Biochemist: The target is a GGDEF domain-containing protein from Pseudomonadota, and the binder is a nanobody.

Target sequence: ARQKAEAYLEFLGKHDPLTKLYNRSFYNDEMNRLERKGPHPVTVLVGDLNGLKQANDQLGHAAGDDLLRRIGEVLGEAVKAPFTAARIGGDEFAVLMPASEEHEAESLMADIAALIEANNQFYPGLPLSLSIGAATERAGERLEATINRADARMYEAKRLYYAEPALDRRHDSPPM

Starting nanobody: EVQLVESGGGLVQAGGSLRLSCVASGINIRNTAMAWYRQPPGNERDWVATITRYGTYYADSVKGRFTVSRDNAKNTLYLQMNSLEPEDTATYYCWDPNRKIWGQGTLVTVSS

Predicted starting complex, target first:
Amino acid sequence: ARQKAEAYLEFLGKHDPLTKLYNRSFYNDEMNRLERKGPHPVTVLVGDLNGLKQANDQLGHAAGDDLLRRIGEVLGEAVKAPFTAARIGGDEFAVLMPASEEHEAESLMADIAALIEANNQFYPGLPLSLSIGAATERAGERLEATINRADARMYEAKRLYYAEPALDRRHDSPPM
Amino acid sequence: EVQLVESGGGLVQAGGSLRLSCVASGINIRNTAMAWYRQPPGNERDWVATITRYGTYYADSVKGRFTVSRDNAKNTLYLQMNSLEPEDTATYYCWDPNRKIWGQGTLVTVSS
Repeated sequence: ARQKAEAYLEFLGKHDPLTKLYNRSFYNDEMNRLERKGPHPVTVLVGDLNGLKQANDQLGHAAGDDLLRRIGEVLGEAVKAPFTAARIGGDEFAVLMPASEEHEAESLMADIAALIEANNQFYPGLPLSLSIGAATERAGERLEATINRADARMYEAKRLYYAEPALDRRHDSPPM
Repeated sequence: EVQLVESGGGLVQAGGSLRLSCVASGINIRNTAMAWYRQPPGNERDWVATITRYGTYYADSVKGRFTVSRDNAKNTLYLQMNSLEPEDTATYYCWDPNRKIWGQGTLVTVSS
């Protein structure tokens, strides 16, 4: 009984209750552990959920929460140990990938894309869309710098998403 | 069901060399990431080296002296340790990050 209660409390302390992914505190602790102890190299994915603010503003926070639950399902299925998937902000997500290089990130991004497509077919609500960037640490580089490079790549993908005239968004995606 | 068994440790004088082996059973280690760690007496486990499908990577403290490699036919991971120093004294472990499996370790003692 005490062991089960401790496991439950550990879950609540380590996870975001909406997405069921790891929370920001766990992510920060794991990042620090990987920096000090490896295994290196570490690859980082950073993601931003497209259209969350617009969904909240136009359709209410229940619609935004629905998108968050659904991206949690996608990332939870795509990302397995030893990788860590976390919600690190309101619409921001990260994956820490120990002992991995950019080929593993490309494979994971493809898996995530396929799962998003499947999720969009199963749910009648707003389409999921995630902007992703990835980077692998360089020799002598702090993980903070690696995360910054991943973030910059994610931001470019986000800029391209909102710059398109909504061809994909007009058919199955809401305008953002 | 997966086991990793290290061997090759022992006592060696400073400046000497050893080759450690990690035999995997229950899995094929080809194309999977594998790592070596070490735990000096009274200290935490420290990362030593990683071999991935695409390359090899080393902690600064061992770079240029240690080489990680694998023999797919024998399903075995190796750590060649050259120019050993007393600070290299530790129990050495192989680690499968995908399955979160440690070997039982092999002790390396480097005397001055």

What does the site look like?

Structural biologist: It is mostly loops. The target's Pro39, Pro41, Pro82, Phe83 and Ala99 offer nonpolar surface, alongside Lys37, His40, Glu101 and Glu104. Numbering runs sequentially along each chain, without an antibody scheme. All structures and outcomes here are computed predictions, unverified by measurement.

Biochemist: Should I prioritize Y57L when choosing which binders to make?

Structural biologist: No, predicted binding falls. The change replaces an aromatic ring in the binder's CDR2 loop with a smaller, branched side chain. Neither version can be placed reliably on the target, so contacts cannot explain the difference. The starting design remains the incumbent, our best so far.

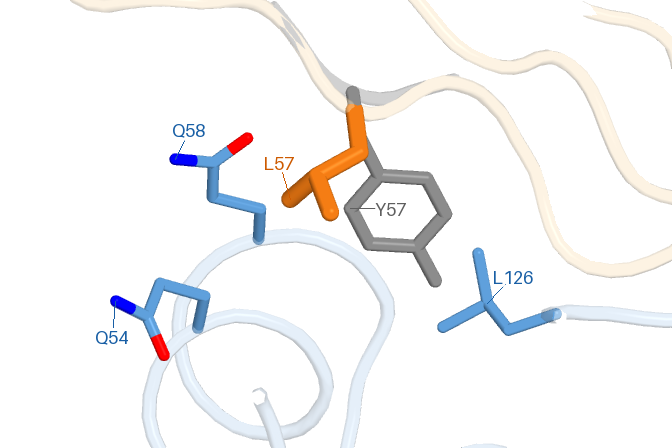
Y57L with the old binder laid onto the new pose, showing the old side chain in gray, the new in orange, and target Gln54, Gln58 and Leu126 in blue. Each close-up shows one of several predicted models, with close polar atoms joined by dashes; a bond that most other predictions lack is treated as absent in the text.

Biochemist: Does binding rise after Y58E?

Structural biologist: No, it is predicted to fall. The neighbouring CDR2 tyrosine becomes a negatively charged glutamate. The docking is uncertain before and after, so I cannot tie the loss to any target residue. Tyr58 stays.

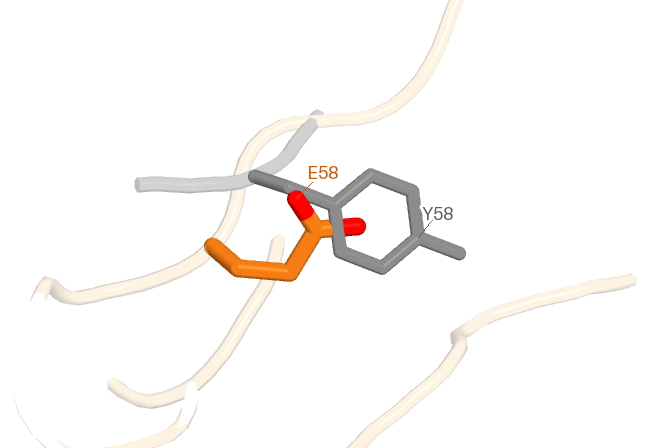
Y58E, with no target residue near enough to draw.

Biochemist: Is the effect of M34L on affinity positive, negative or null?

Structural biologist: Negative, in the prediction. Leucine keeps this CDR1 position hydrophobic but is branched and less flexible than methionine. There is still no trustworthy interface to interpret, and the change is dropped.

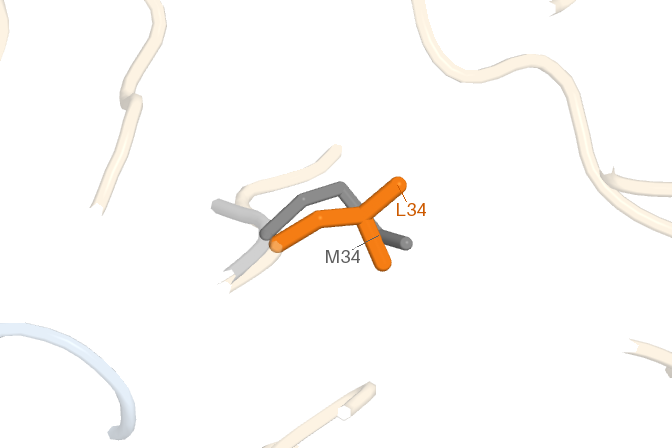
M34L with the old binder laid onto the new pose and no target residue within drawing range.

Biochemist: Is P97V an improvement or a regression over the incumbent?

Structural biologist: A large predicted improvement. The previously unsettled nanobody now takes a defined position, with Val97 in CDR3 resting against the target's Pro39, Pro82 and Ala99. A compact hydrophobic side chain suits that nonpolar patch, and removing proline may also free the backbone to fit it. This becomes the incumbent.

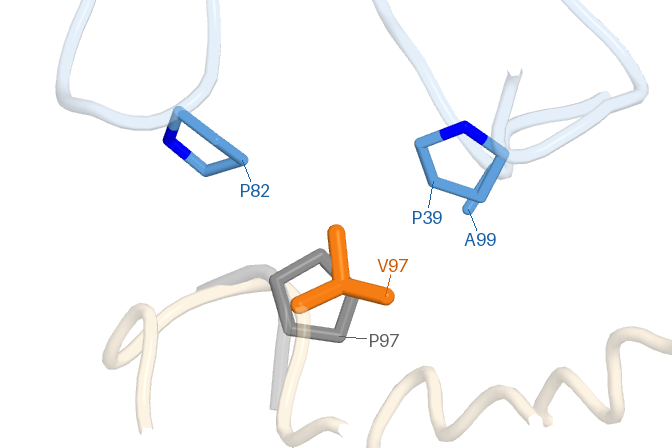
P97V with target Pro39, Pro82 and Ala99.

Biochemist: Building on that, should I prioritize T50D?

Structural biologist: No, expected binding falls sharply. Thr50 in CDR2 hydrogen-bonds to the backbone of target His40 and lies against target Ala99. With aspartate, the binder no longer docks convincingly. It probably loses a useful methyl group and brings a charge into a poorly hydrated spot. We keep Thr50.

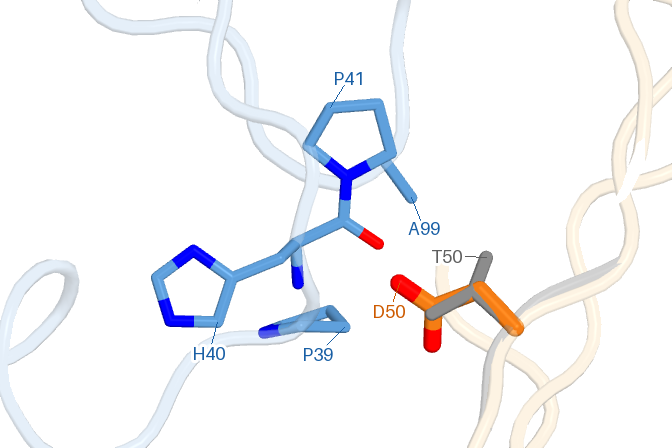
T50D laid onto the earlier design's pose, with target Pro39, His40, Pro41 and Ala99.

Biochemist: Tell me whether binding rises after A33R/R99N.

Structural biologist: Yes, modelled binding rises. Ala33 in CDR1 only grazes target Ala99. Arg33 lies against the target's Phe83 and Ala99, hydrogen-bonds to Ser100 and the Ala99 backbone, and forms a salt bridge with Glu104. The binder's own position 99, in CDR3, makes no lasting contact as either residue.

There are costs: binder Thr52 loses its hydrogen bond and packing with target Glu101, and binder Lys100 leaves target Pro82. Arg33 looks the likelier source of the gain, but this step does not separate the changes. Both enter the incumbent.

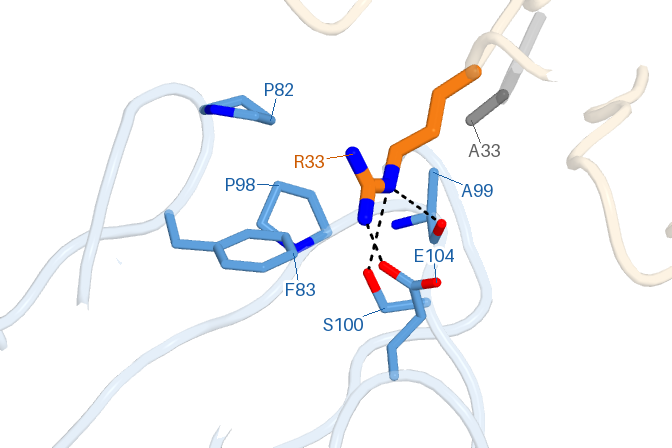
A33R with target Pro82, Phe83, Pro98, Ala99, Ser100 and Glu104.

Biochemist: Is T52R positive, negative or null for affinity?

Structural biologist: Strongly negative, as computed. Thr52 in CDR2 now just brushes target Ala99, yet arginine there leaves no dependable binding mode. It may be too bulky for the space, even with target Glu101 nearby as a possible partner. The incumbent stands.

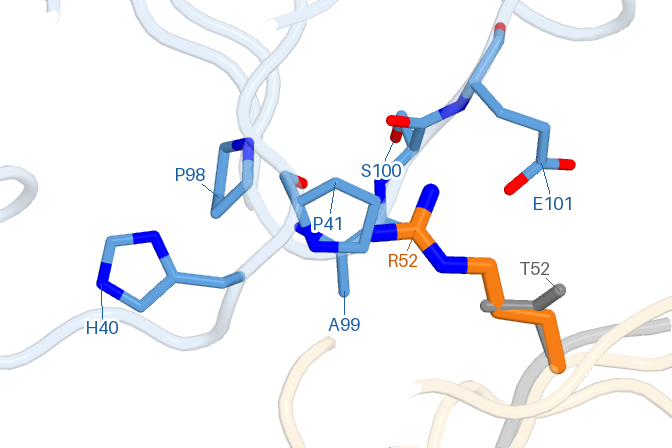
T52R laid onto the earlier design's pose, with target residues including His40, Ala99 and Glu101.

Biochemist: Is R33Y/T52H an improvement or a regression?

Structural biologist: A large predicted regression, and the placement becomes uncertain. Tyrosine cannot reproduce the salt bridge from binder Arg33 to target Glu104, while histidine puts a ring where the small Thr52 sits. Either could be responsible, and neither is kept.

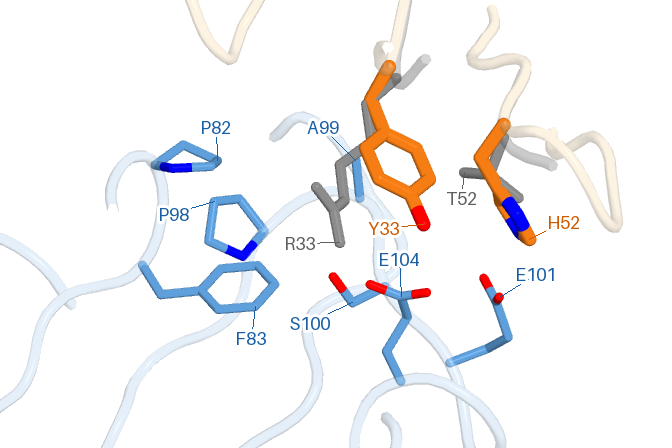
R33Y/T52H laid onto the earlier design's pose, with target residues including Phe83, Ala99, Glu101 and Glu104.

Biochemist: Does Y57F deserve priority?

Structural biologist: No, predicted binding drops steeply. Binder Tyr57 rests on target Pro41. Phenylalanine lacks only the hydroxyl, but the nanobody shifts, and the ring meets the target's His40, Arg138 and Ala139 as well as Pro41. Binder Trp47 gains contact with target Lys37 and Gly38. Binder Arg33 picks up target Glu101, but loses its packing on Phe83 and Ala99 and its hydrogen bond to Ser100.

Those losses seem to outweigh the new contacts, though the contacts do not reveal why the hydroxyl matters. Tyr57 stays.

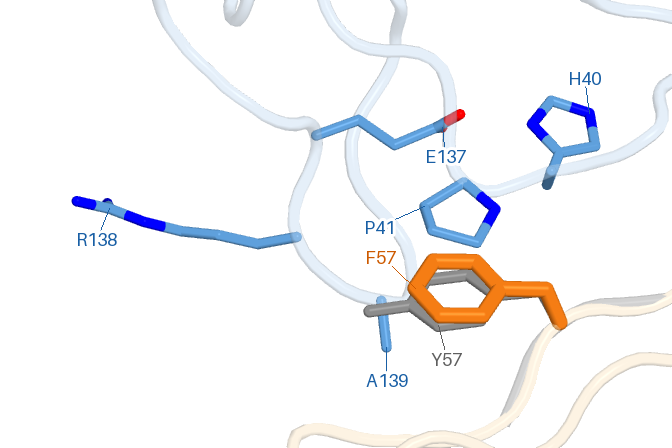
Y57F with the old binder laid onto the new pose, beside target His40, Pro41, Glu137, Arg138 and Ala139.

Biochemist: Does binding rise with R33T/Y57L?

Structural biologist: No, it is expected to fall a long way, with no clear docking left. Threonine is uncharged and probably too short to reach target Glu104, and leucine removes the flat ring that meets target Pro41. Their separate costs here are unknown, and both are discarded.

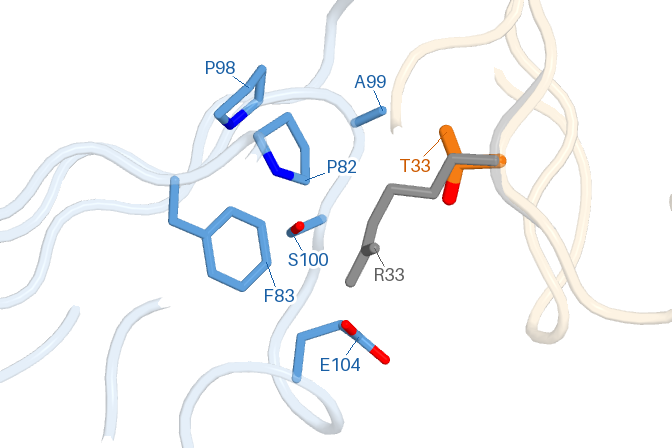
R33T laid onto the earlier design's pose, with target residues including Phe83, Ala99, Ser100 and Glu104.

Biochemist: What about the effect of A35W on affinity: positive, negative or null?

Structural biologist: Very negative, by prediction. Ala35, at the end of CDR1, lightly touches target Pro39, and the tryptophan variant has no reliable placement. A light contact need not mean spare room, and such a large ring probably crowds the interface. We retain alanine.

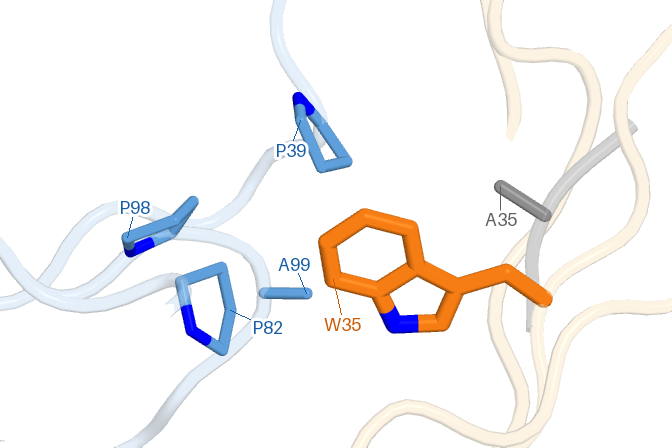
A35W with target Pro39, Pro82, Pro98 and Ala99.

Biochemist: Does R33A/V97P improve on the incumbent or regress?

Structural biologist: It regresses heavily in the model. Both positions revert to their starting residues, removing the arginine's polar network and the valine that fits against target Pro39, Pro82 and Ala99. The docking is again unresolved. Only R99N remains, so that change alone appears unable to settle the binder. The incumbent holds.

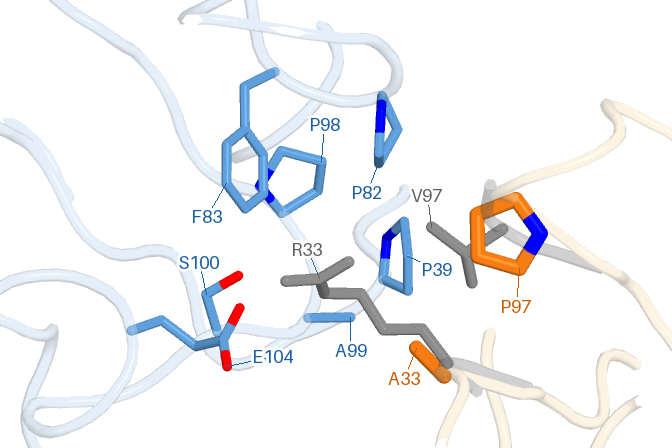
R33A/V97P laid onto the earlier design's pose, with target residues including Pro39, Pro82, Ala99 and Glu104.

Biochemist: Should Y57N/N98G be high on my list to make?

Structural biologist: No, computed binding is far weaker, and no convincing complex emerges. In the incumbent, Tyr57 meets target Pro41, and Asn98 in CDR3 meets target Pro82. Both replacements are smaller, and glycine may also loosen its loop. I cannot divide the blame, and neither is carried forward.

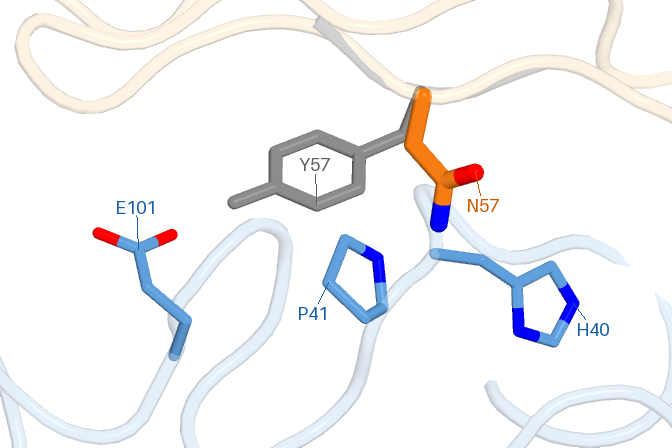
Y57N laid onto the earlier design's pose, with target His40, Pro41 and Glu101.

Biochemist: Does binding go up after R33K/Y57M?

Structural biologist: No, predicted binding falls greatly and the orientation becomes doubtful. Lysine keeps the charge but lacks arginine's broad hydrogen-bonding group, which may be needed to engage target Ala99, Ser100 and Glu104 together. Methionine also removes the ring beside target Pro41, so lysine is not judged alone. Both changes are dropped.

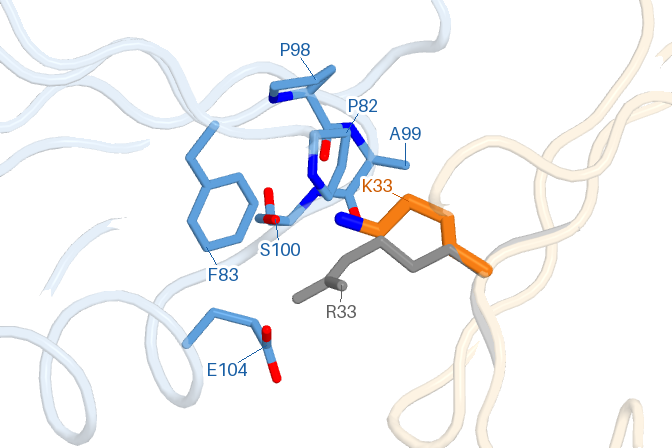
R33K laid onto the earlier design's pose, with target residues including Phe83, Ala99, Ser100 and Glu104.

Biochemist: Is the effect of R53P positive, negative or null?

Structural biologist: Strongly negative for predicted affinity. Arg53 in CDR2 has no persistent target contact, and proline merely skims target Glu104, so contacts do not explain it. Proline might distort the loop, or the lost charge might weaken attraction to the target's glutamates. Arg53 stays.

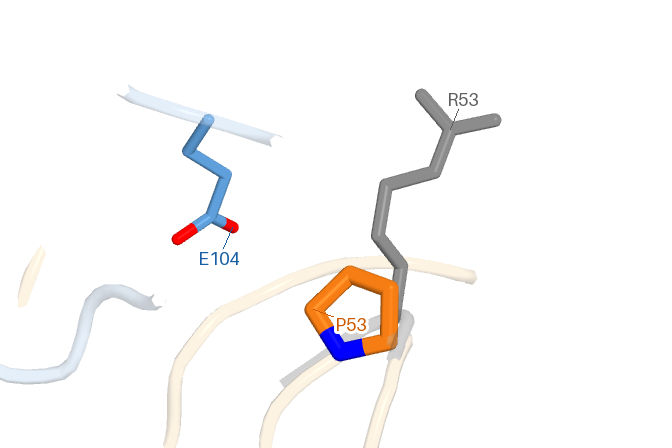
R53P with target Glu104.

Biochemist: Which design comes out best overall?

Structural biologist: The one carrying A33R/P97V/R99N, which has a confidently modelled interface and is predicted to bind far better than the start.

Its sequence: EVQLVESGGGLVQAGGSLRLSCVASGINIRNTRMAWYRQPPGNERDWVATITRYGTYYADSVKGRFTVSRDNAKNTLYLQMNSLEPEDTATYYCWDVNNKIWGQGTLVTVSS

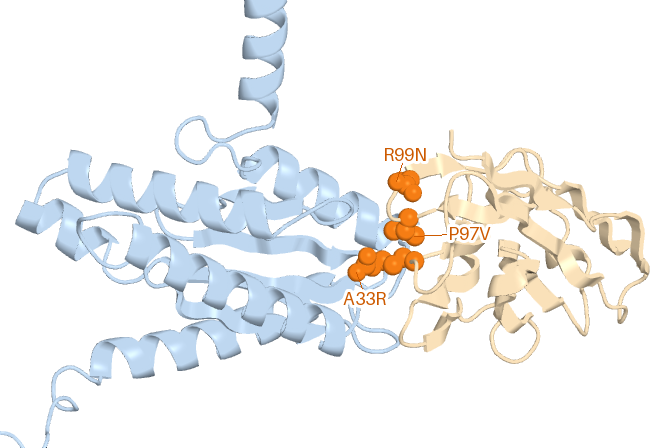
The whole final complex, with the target pale blue, the binder pale orange and the A33R/P97V/R99N side chains as orange spheres.

Biochemist: So what does this target want from a binder?

Structural biologist: The predictions favor a compact hydrophobic residue at binder position 97, valine here, against the target's Pro39, Pro82 and Ala99. They also favor designs with Arg33 reaching past target Phe83 to Ser100 and Glu104, although that position is never changed alone. Around these, binder Thr50 supplies a small, neutral hydrogen-bonding group for the target's His40 backbone, while binder Tyr57 and Asn98 cover target Pro41 and Pro82, respectively. Binder Tyr54 lies against target Glu101, His103 and Glu104.

The nanobody's framework takes part too, though no step varies it. Its Trp47 rests on target Pro39 and His40, its Tyr37 and Arg45 backbone hydrogen-bond with target Lys37, and its Glu44 forms a salt bridge with that lysine.

On the binder, the predictions argue against proline at 53 or 97, aspartate at 50, bulky residues at 35 or 52, and replacing Tyr57, even with phenylalanine.